The starting design is a 94-residue minibinder directed at ClpS, the adapter protein of the ATP-dependent Clp protease.

Target sequence: MVAVEIRSEARGAELSETAPESPWQTVVWDDPVNLMSYVSFVFQKHFGFTPERAEELMLQVHHRGSAVVAEGGREAMEMHVEAMHDYGLWATVRKAGDG

Starting design: MTAYERLLSFLLDSERVARLSREELYREAYRLQEEYVRKNNLDVSEETLERLASIAVLIFGGSDVPPEITEIVVANLANNMRADSARRKAAKAQ

This is the structural model for those sequences.
Amino acid sequence: MVAVEIRSEARGAELSETAPESPWQTVVWDDPVNLMSYVSFVFQKHFGFTPERAEELMLQVHHRGSAVVAEGGREAMEMHVEAMHDYGLWATVRKAGDG
Amino acid sequence: MTAYERLLSFLLDSERVARLSREELYREAYRLQEEYVRKNNLDVSEETLERLASIAVLIFGGSDVPPEITEIVVANLANNMRADSARRKAAKAQ
């Protein structure tokens, strides 16, 4: 837990304004071993996607080599990566905008 | 039947699984995983067994799972138990 306290009189002209936190992403990568139907099923169960959205993302993985399946804080995205590995999927975490 | 086959047969029995509560499914999946660990002389952490049993509940609890998906899930549960064991044995050898 980090508290950032800004005192207006100490920094009257400047606020904590420029250190934008890039969202972190969980990226799932194509793996020729896994069936497309399995990948879609995992996306539905783990992320709670509709069947249609899960299929769309699975097709991105299959045709484009990868898909971003979640975005948010670093720790939460790392937890998703670990879950994907438990499901037997290849996944990594990255900062948004790095790729 | 091997311990692997018992775990697979349990999760393939979708009518039986559908009748179980989440708690009953967790306990049975956990028990069958423990049998797999014992029969294969694996060294698997309690944390890993709990995590994998929770995955079984997430996937099989309250929904009908096609047999081909079930086969993949069971293979992945076994692979995770073997991978944890390999890491733990390697760490103890260091």

Every structure and binding effect described here is computed, not measured.

The binder rests on ClpS through its fourth and fifth helices and the loop between them. Its I55, I59, V65, I69 and I72 cover a hydrophobic patch formed by target L35, Y38, F41 and Y87. Around them, binder R51 makes a salt bridge with target D86, while binder S63, N76 and N80 supply hydrogen bonds. This design is the first template, the running best on which each change is made.

## Step 1: R51→F/L58→K

In helix 4, R51 pairs with target D86, and L58 grazes target K45, H46 and Y87. What happens when both change?

The pair is predicted to weaken binding severely, and no reliable pose emerges. Losing the salt bridge or placing lysine near target K45 could each be responsible.

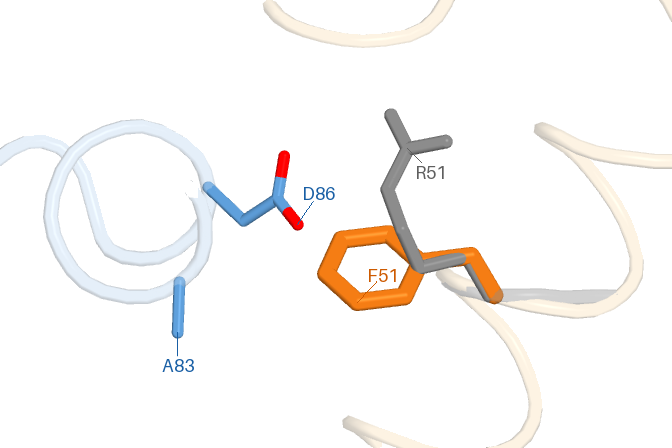
R51→F, overlaid on the earlier pose beside target A83 and D86, with the old side chain gray, the new one orange and target residues blue. Only one of the repeated predictions is pictured each time, with dashes for its possible hydrogen bonds; some don't hold up in repeat predictions, and the text doesn't count them.

## Step 2: I55→W/E68→S

I55 in helix 4 lies against target D86 and Y87, while E68 in helix 5 skims target L35. How do tryptophan and serine fare?

Together they are predicted to be very damaging. W55 keeps only Y87, S68 has no lasting contact, and binder I59 and N76 stop packing against Y87. The bulky indole may crowd its neighbors away.

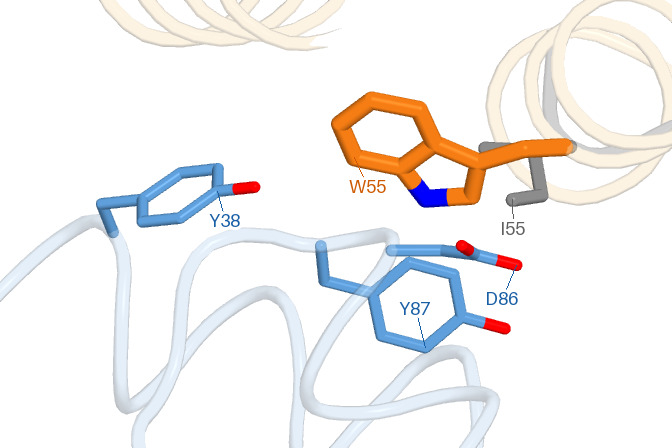
I55→W with target Y38, D86 and Y87.

## Step 3: E68→R

E68 only just reaches target L35. What does reversing its charge do?

The change is predicted to impair binding. R68 now rests on L35, but binder R51 loses its packing against target D86, so the local gain may carry a cost elsewhere.

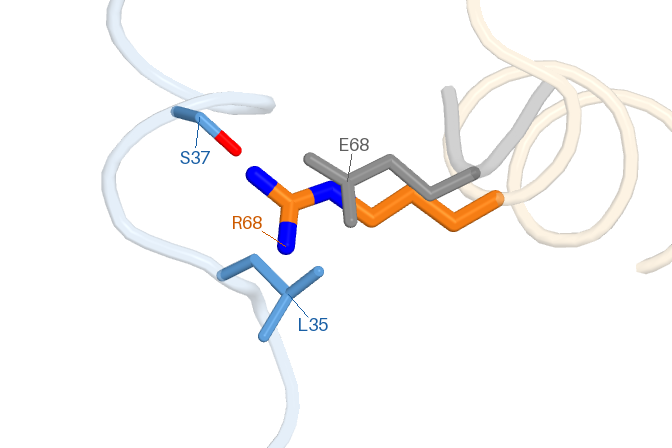
E68→R with target L35 and S37.

## Step 4: L58→Y

L58 lightly brushes target K45, H46 and Y87. Does tyrosine suit this spot?

It is predicted to weaken binding greatly. No dependable pose is found, perhaps because the ring is too large for the space.

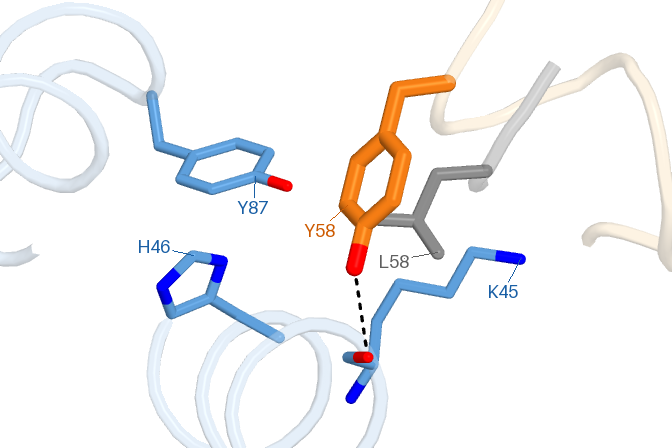
L58→Y with target K45, H46 and Y87.

## Step 5: E50→R

E50 sits in helix 4 without a stable target contact. Does its charge matter?

The reversal is predicted to be tolerated, with no real gain, and is not kept. R50 also stays clear of ClpS, which probably explains the indifference.

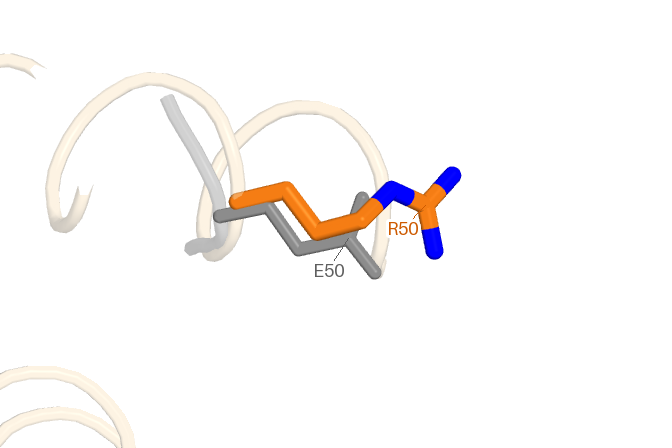
E50→R, with no target residue close enough to draw.

## Step 6: S14→N/R27→K

Neither S14 in helix 2 nor R27 in helix 3 engages the target. What follows from changing them?

The pair is predicted to improve binding, and both changes enter the template. Neither new residue makes a steady target contact, so the contacts do not explain the gain.

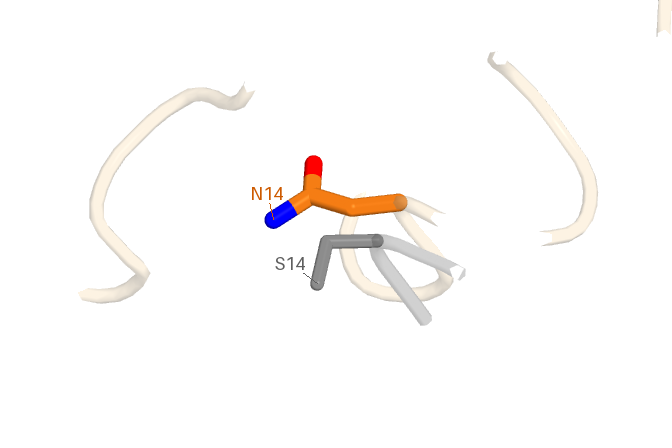
S14→N, with no target residue within drawing range.

## Step 7: S63→Y

The loop residue S63 hydrogen-bonds to target K45. How does tyrosine's hydroxyl compare?

Tyrosine is predicted to be highly damaging, and the binder cannot be placed with confidence. A large, rigid ring may fit poorly in this loop.

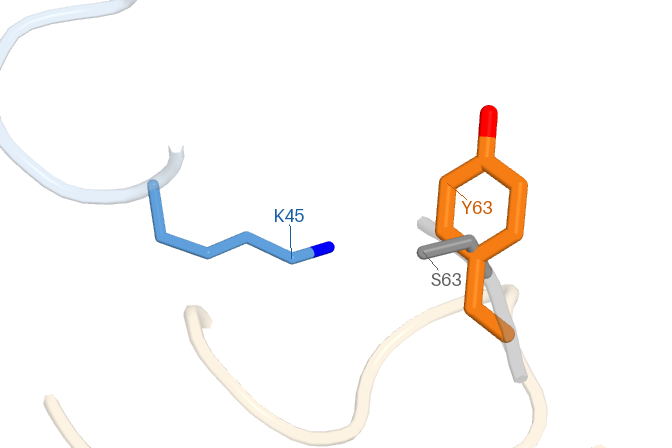
S63→Y with target K45.

## Step 8: S63→W/I72→V

S63 bonds to target K45, and I72 in helix 5 covers target L35 and Y38. What if one grows while the other shrinks?

This combination is predicted to impair binding severely, leaving no trustworthy pose. An aromatic residue at 63 is again suspect, although the shorter valine may contribute.

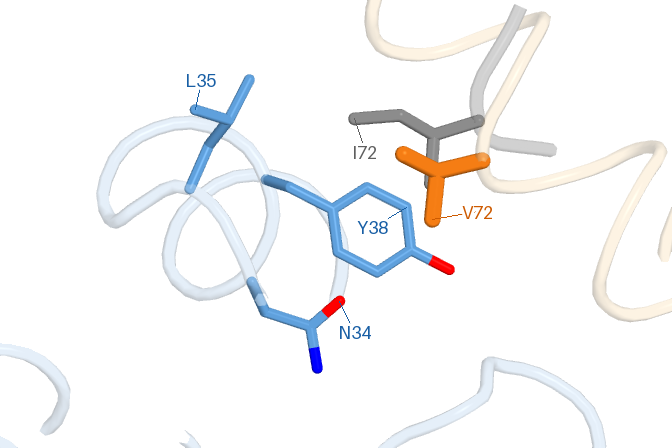
I72→V with target N34, L35 and Y38.

## Step 9: S63→E

What if S63, the hydrogen-bond partner of target K45, becomes glutamate?

The change is predicted to strengthen binding greatly and joins the template. A salt bridge to K45 might be expected, yet E63 holds no steady target contact. Instead the binder shifts: its L58 settles on target D86 and Y87, its I72 gains target S37, and its R51 and I55 let go of D86. The benefit seems to come from this new seating, though the contacts do not show why glutamate favors it.

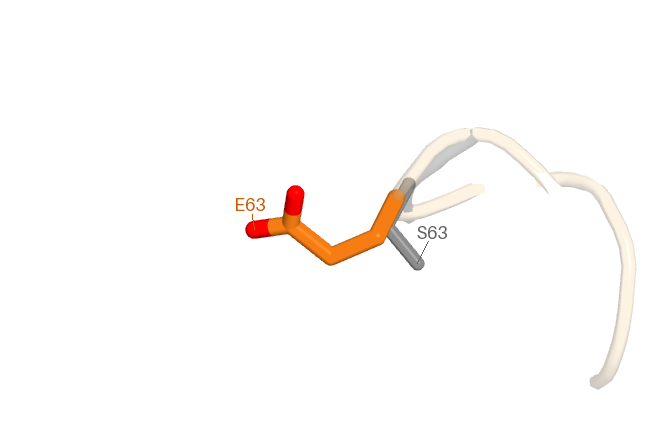
S63→E, with the old binder overlaid on the new pose and no target residue close enough to draw.

## Step 10: V73→W/N79→L

In helix 5, V73 now touches target Y38 and F41, and N79 hydrogen-bonds to the backbone of target V33. How do these hydrophobic replacements fare?

They are predicted to weaken binding. W73 retains only Y38, and L79 trades the hydrogen bond for contact with target L35. Either loss could account for the result.

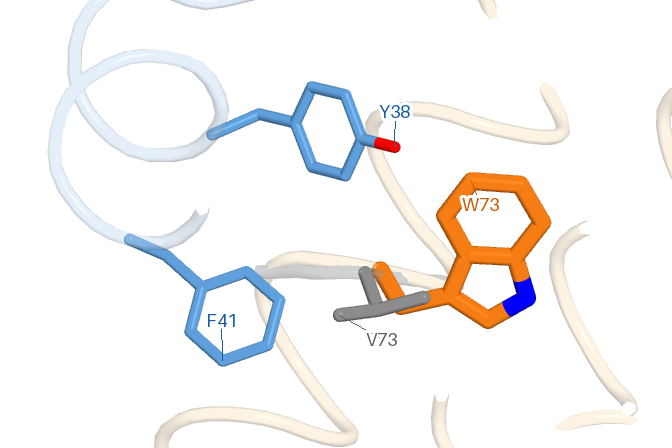
V73→W with target Y38 and F41.

## Step 11: I55→T

I55 leans on target Y87. Threonine is similarly branched but smaller and polar, so what is its effect?

It is predicted to be very damaging. T55 still meets Y87, but the pose moves. Binder R51 regains its salt bridge with target D86, binder L58 leaves D86 and Y87, and binder I72 leaves target S37. Isoleucine's hydrophobic bulk probably helps hold the template's seating.

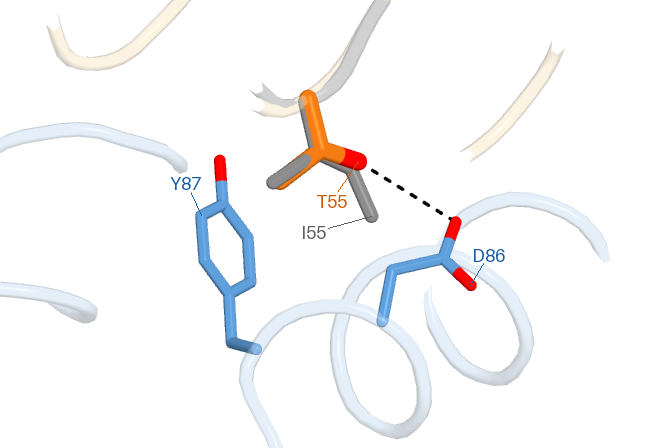
I55→T with target D86 and Y87, the old binder overlaid on the new pose.

## Step 12: I72→Y/N79→I

I72 lies against target S37 and Y38, and N79 bonds to the backbone of target V33. What comes of adding a polar group at one site and removing it at the other?

The exchange is predicted to impair binding greatly. Y72 hydrogen-bonds to target N34 and touches target L35 and Y38, while I79 has no stable partner. The binder shifts, its I55 losing target Y87 and its N76 losing a bond to N34. Added bulk at 72 and the missing backbone bond are both plausible causes.

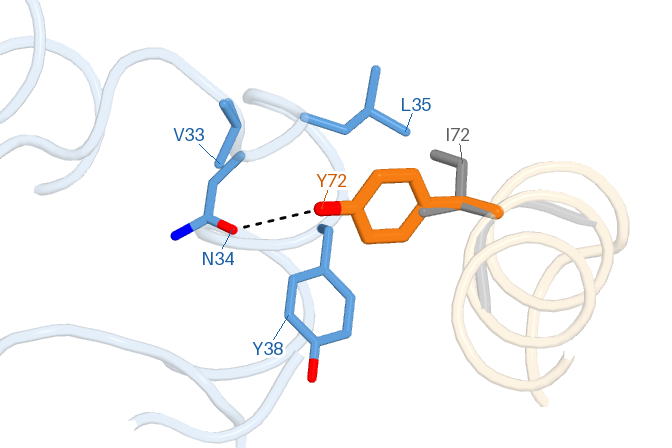
I72→Y with target V33, N34, L35 and Y38, the old binder overlaid on the new pose.

## Step 13: I72→V/A75→K

I72 spans target S37 and Y38, and nearby A75 grazes target L35. What if the first is trimmed and the second becomes lysine?

The changes are predicted to weaken binding sharply. V72 keeps only Y38, and K75 scarcely reaches target V33. The binder slips toward its starting contacts, with its L58 off target D86 and Y87. Reduced packing or an awkward charge could be at fault, and this step cannot separate them.

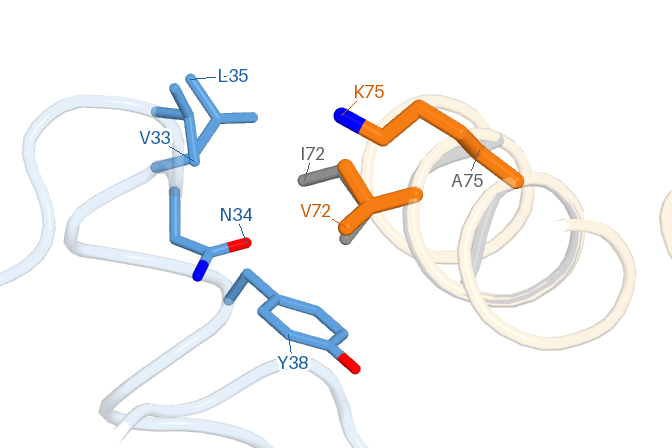
I72→V/A75→K with target V33, N34, L35 and Y38, the old binder overlaid on the new pose.

## Step 14: I59→L/N76→R

I59 in helix 4 contacts target F41 and Y87. N76 in helix 5 rests on target L35 and Y38, hydrogen-bonding to target N34 and the L35 backbone. How do leucine and arginine compare?

The pair is predicted to be damaging. L59 keeps both partners and adds target K45. R76 retains N34 but leaves L35 and Y38 for Y87, and the pose shifts, taking binder L58 off target D86 and Y87. Arginine may be too long for asparagine's close bonding, though leucine's part is unresolved.

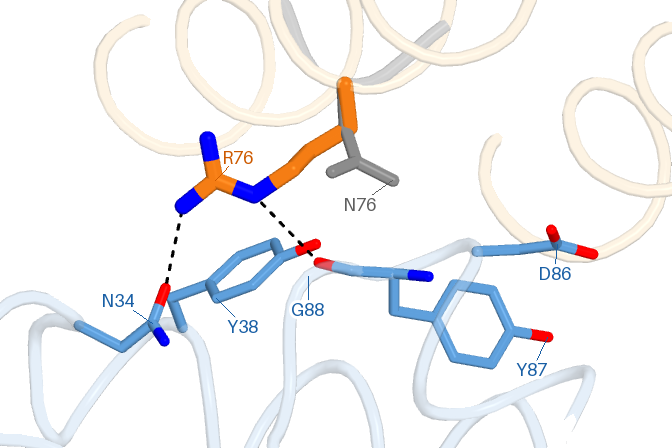
N76→R with target N34, Y38, D86, Y87 and G88, the old binder overlaid on the new pose.

## Step 15: V73→I

V73 sits against target Y38 and F41. What does one more carbon do?

The change is predicted to leave binding about the same, so the template keeps valine. I73 touches the same rings, suggesting that either small branched side chain fits.

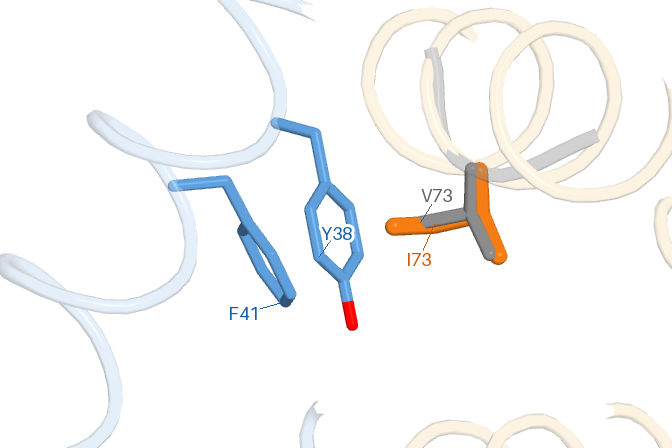
V73→I with target Y38 and F41.

## Step 16: L58→V

L58 presses on target D86 and Y87. What happens when it is shortened?

Valine is predicted to be tolerated, without clear advantage, and is not carried forward. V58 keeps both partners, which probably explains the tolerance. Binder I55 gains target G88, binder N79 gains target L35, and binder E63 forms a salt bridge with target K45, all without a net predicted benefit.

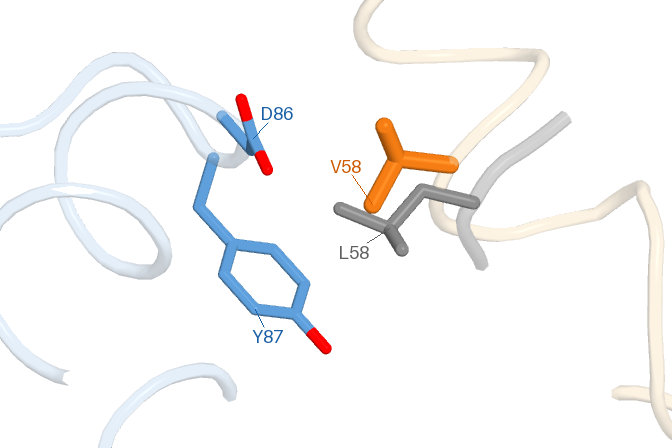
L58→V with target D86 and Y87.

## What ClpS wants from a binder

The best design carries S14→N/R27→K/S63→E. It is predicted to bind far better than the start, with a confidently modelled interface.

Final design: MTAYERLLSFLLDNERVARLSREELYKEAYRLQEEYVRKNNLDVSEETLERLASIAVLIFGGEDVPPEITEIVVANLANNMRADSARRKAAKAQ

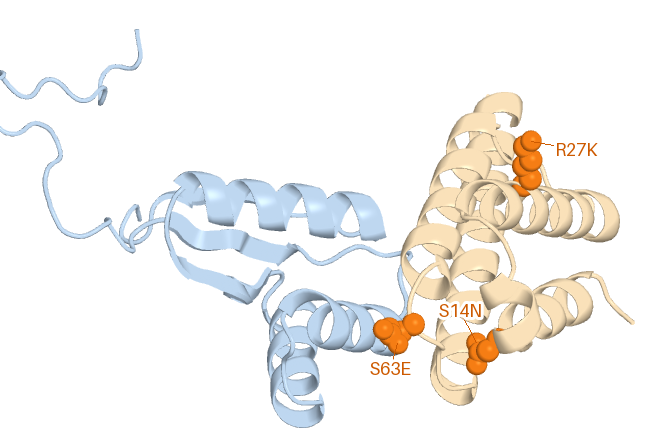
The final complex, with ClpS pale blue, the binder pale orange and the side chains that differ from the start as orange spheres.

The predictions favor medium-sized aliphatic side chains against the target's aromatic Y38, F41 and Y87, supplied by binder I55, L58, I59, I69, I72 and V73. Valine also serves at 58, and isoleucine at 73. Along the target's V33–L35 loop, they favor short amides, with binder N76, N79 and N80 making hydrogen bonds and binder A83 resting on V33. At binder position 63 they favor glutamate, apparently for its effect on the pose.

The clearest things to avoid in the binder are tyrosine at 58 or 63, threonine at 55 and arginine at 68. Tryptophan at 55, 63 or 73 and replacements of I72, N76 or N79 are also disfavored, but only on the evidence of paired changes. An added contact is no guarantee of stronger predicted binding. The predictions favor preserving the overall seating, with binder position 58 on target D86 and Y87 and binder I72 on target S37 and Y38.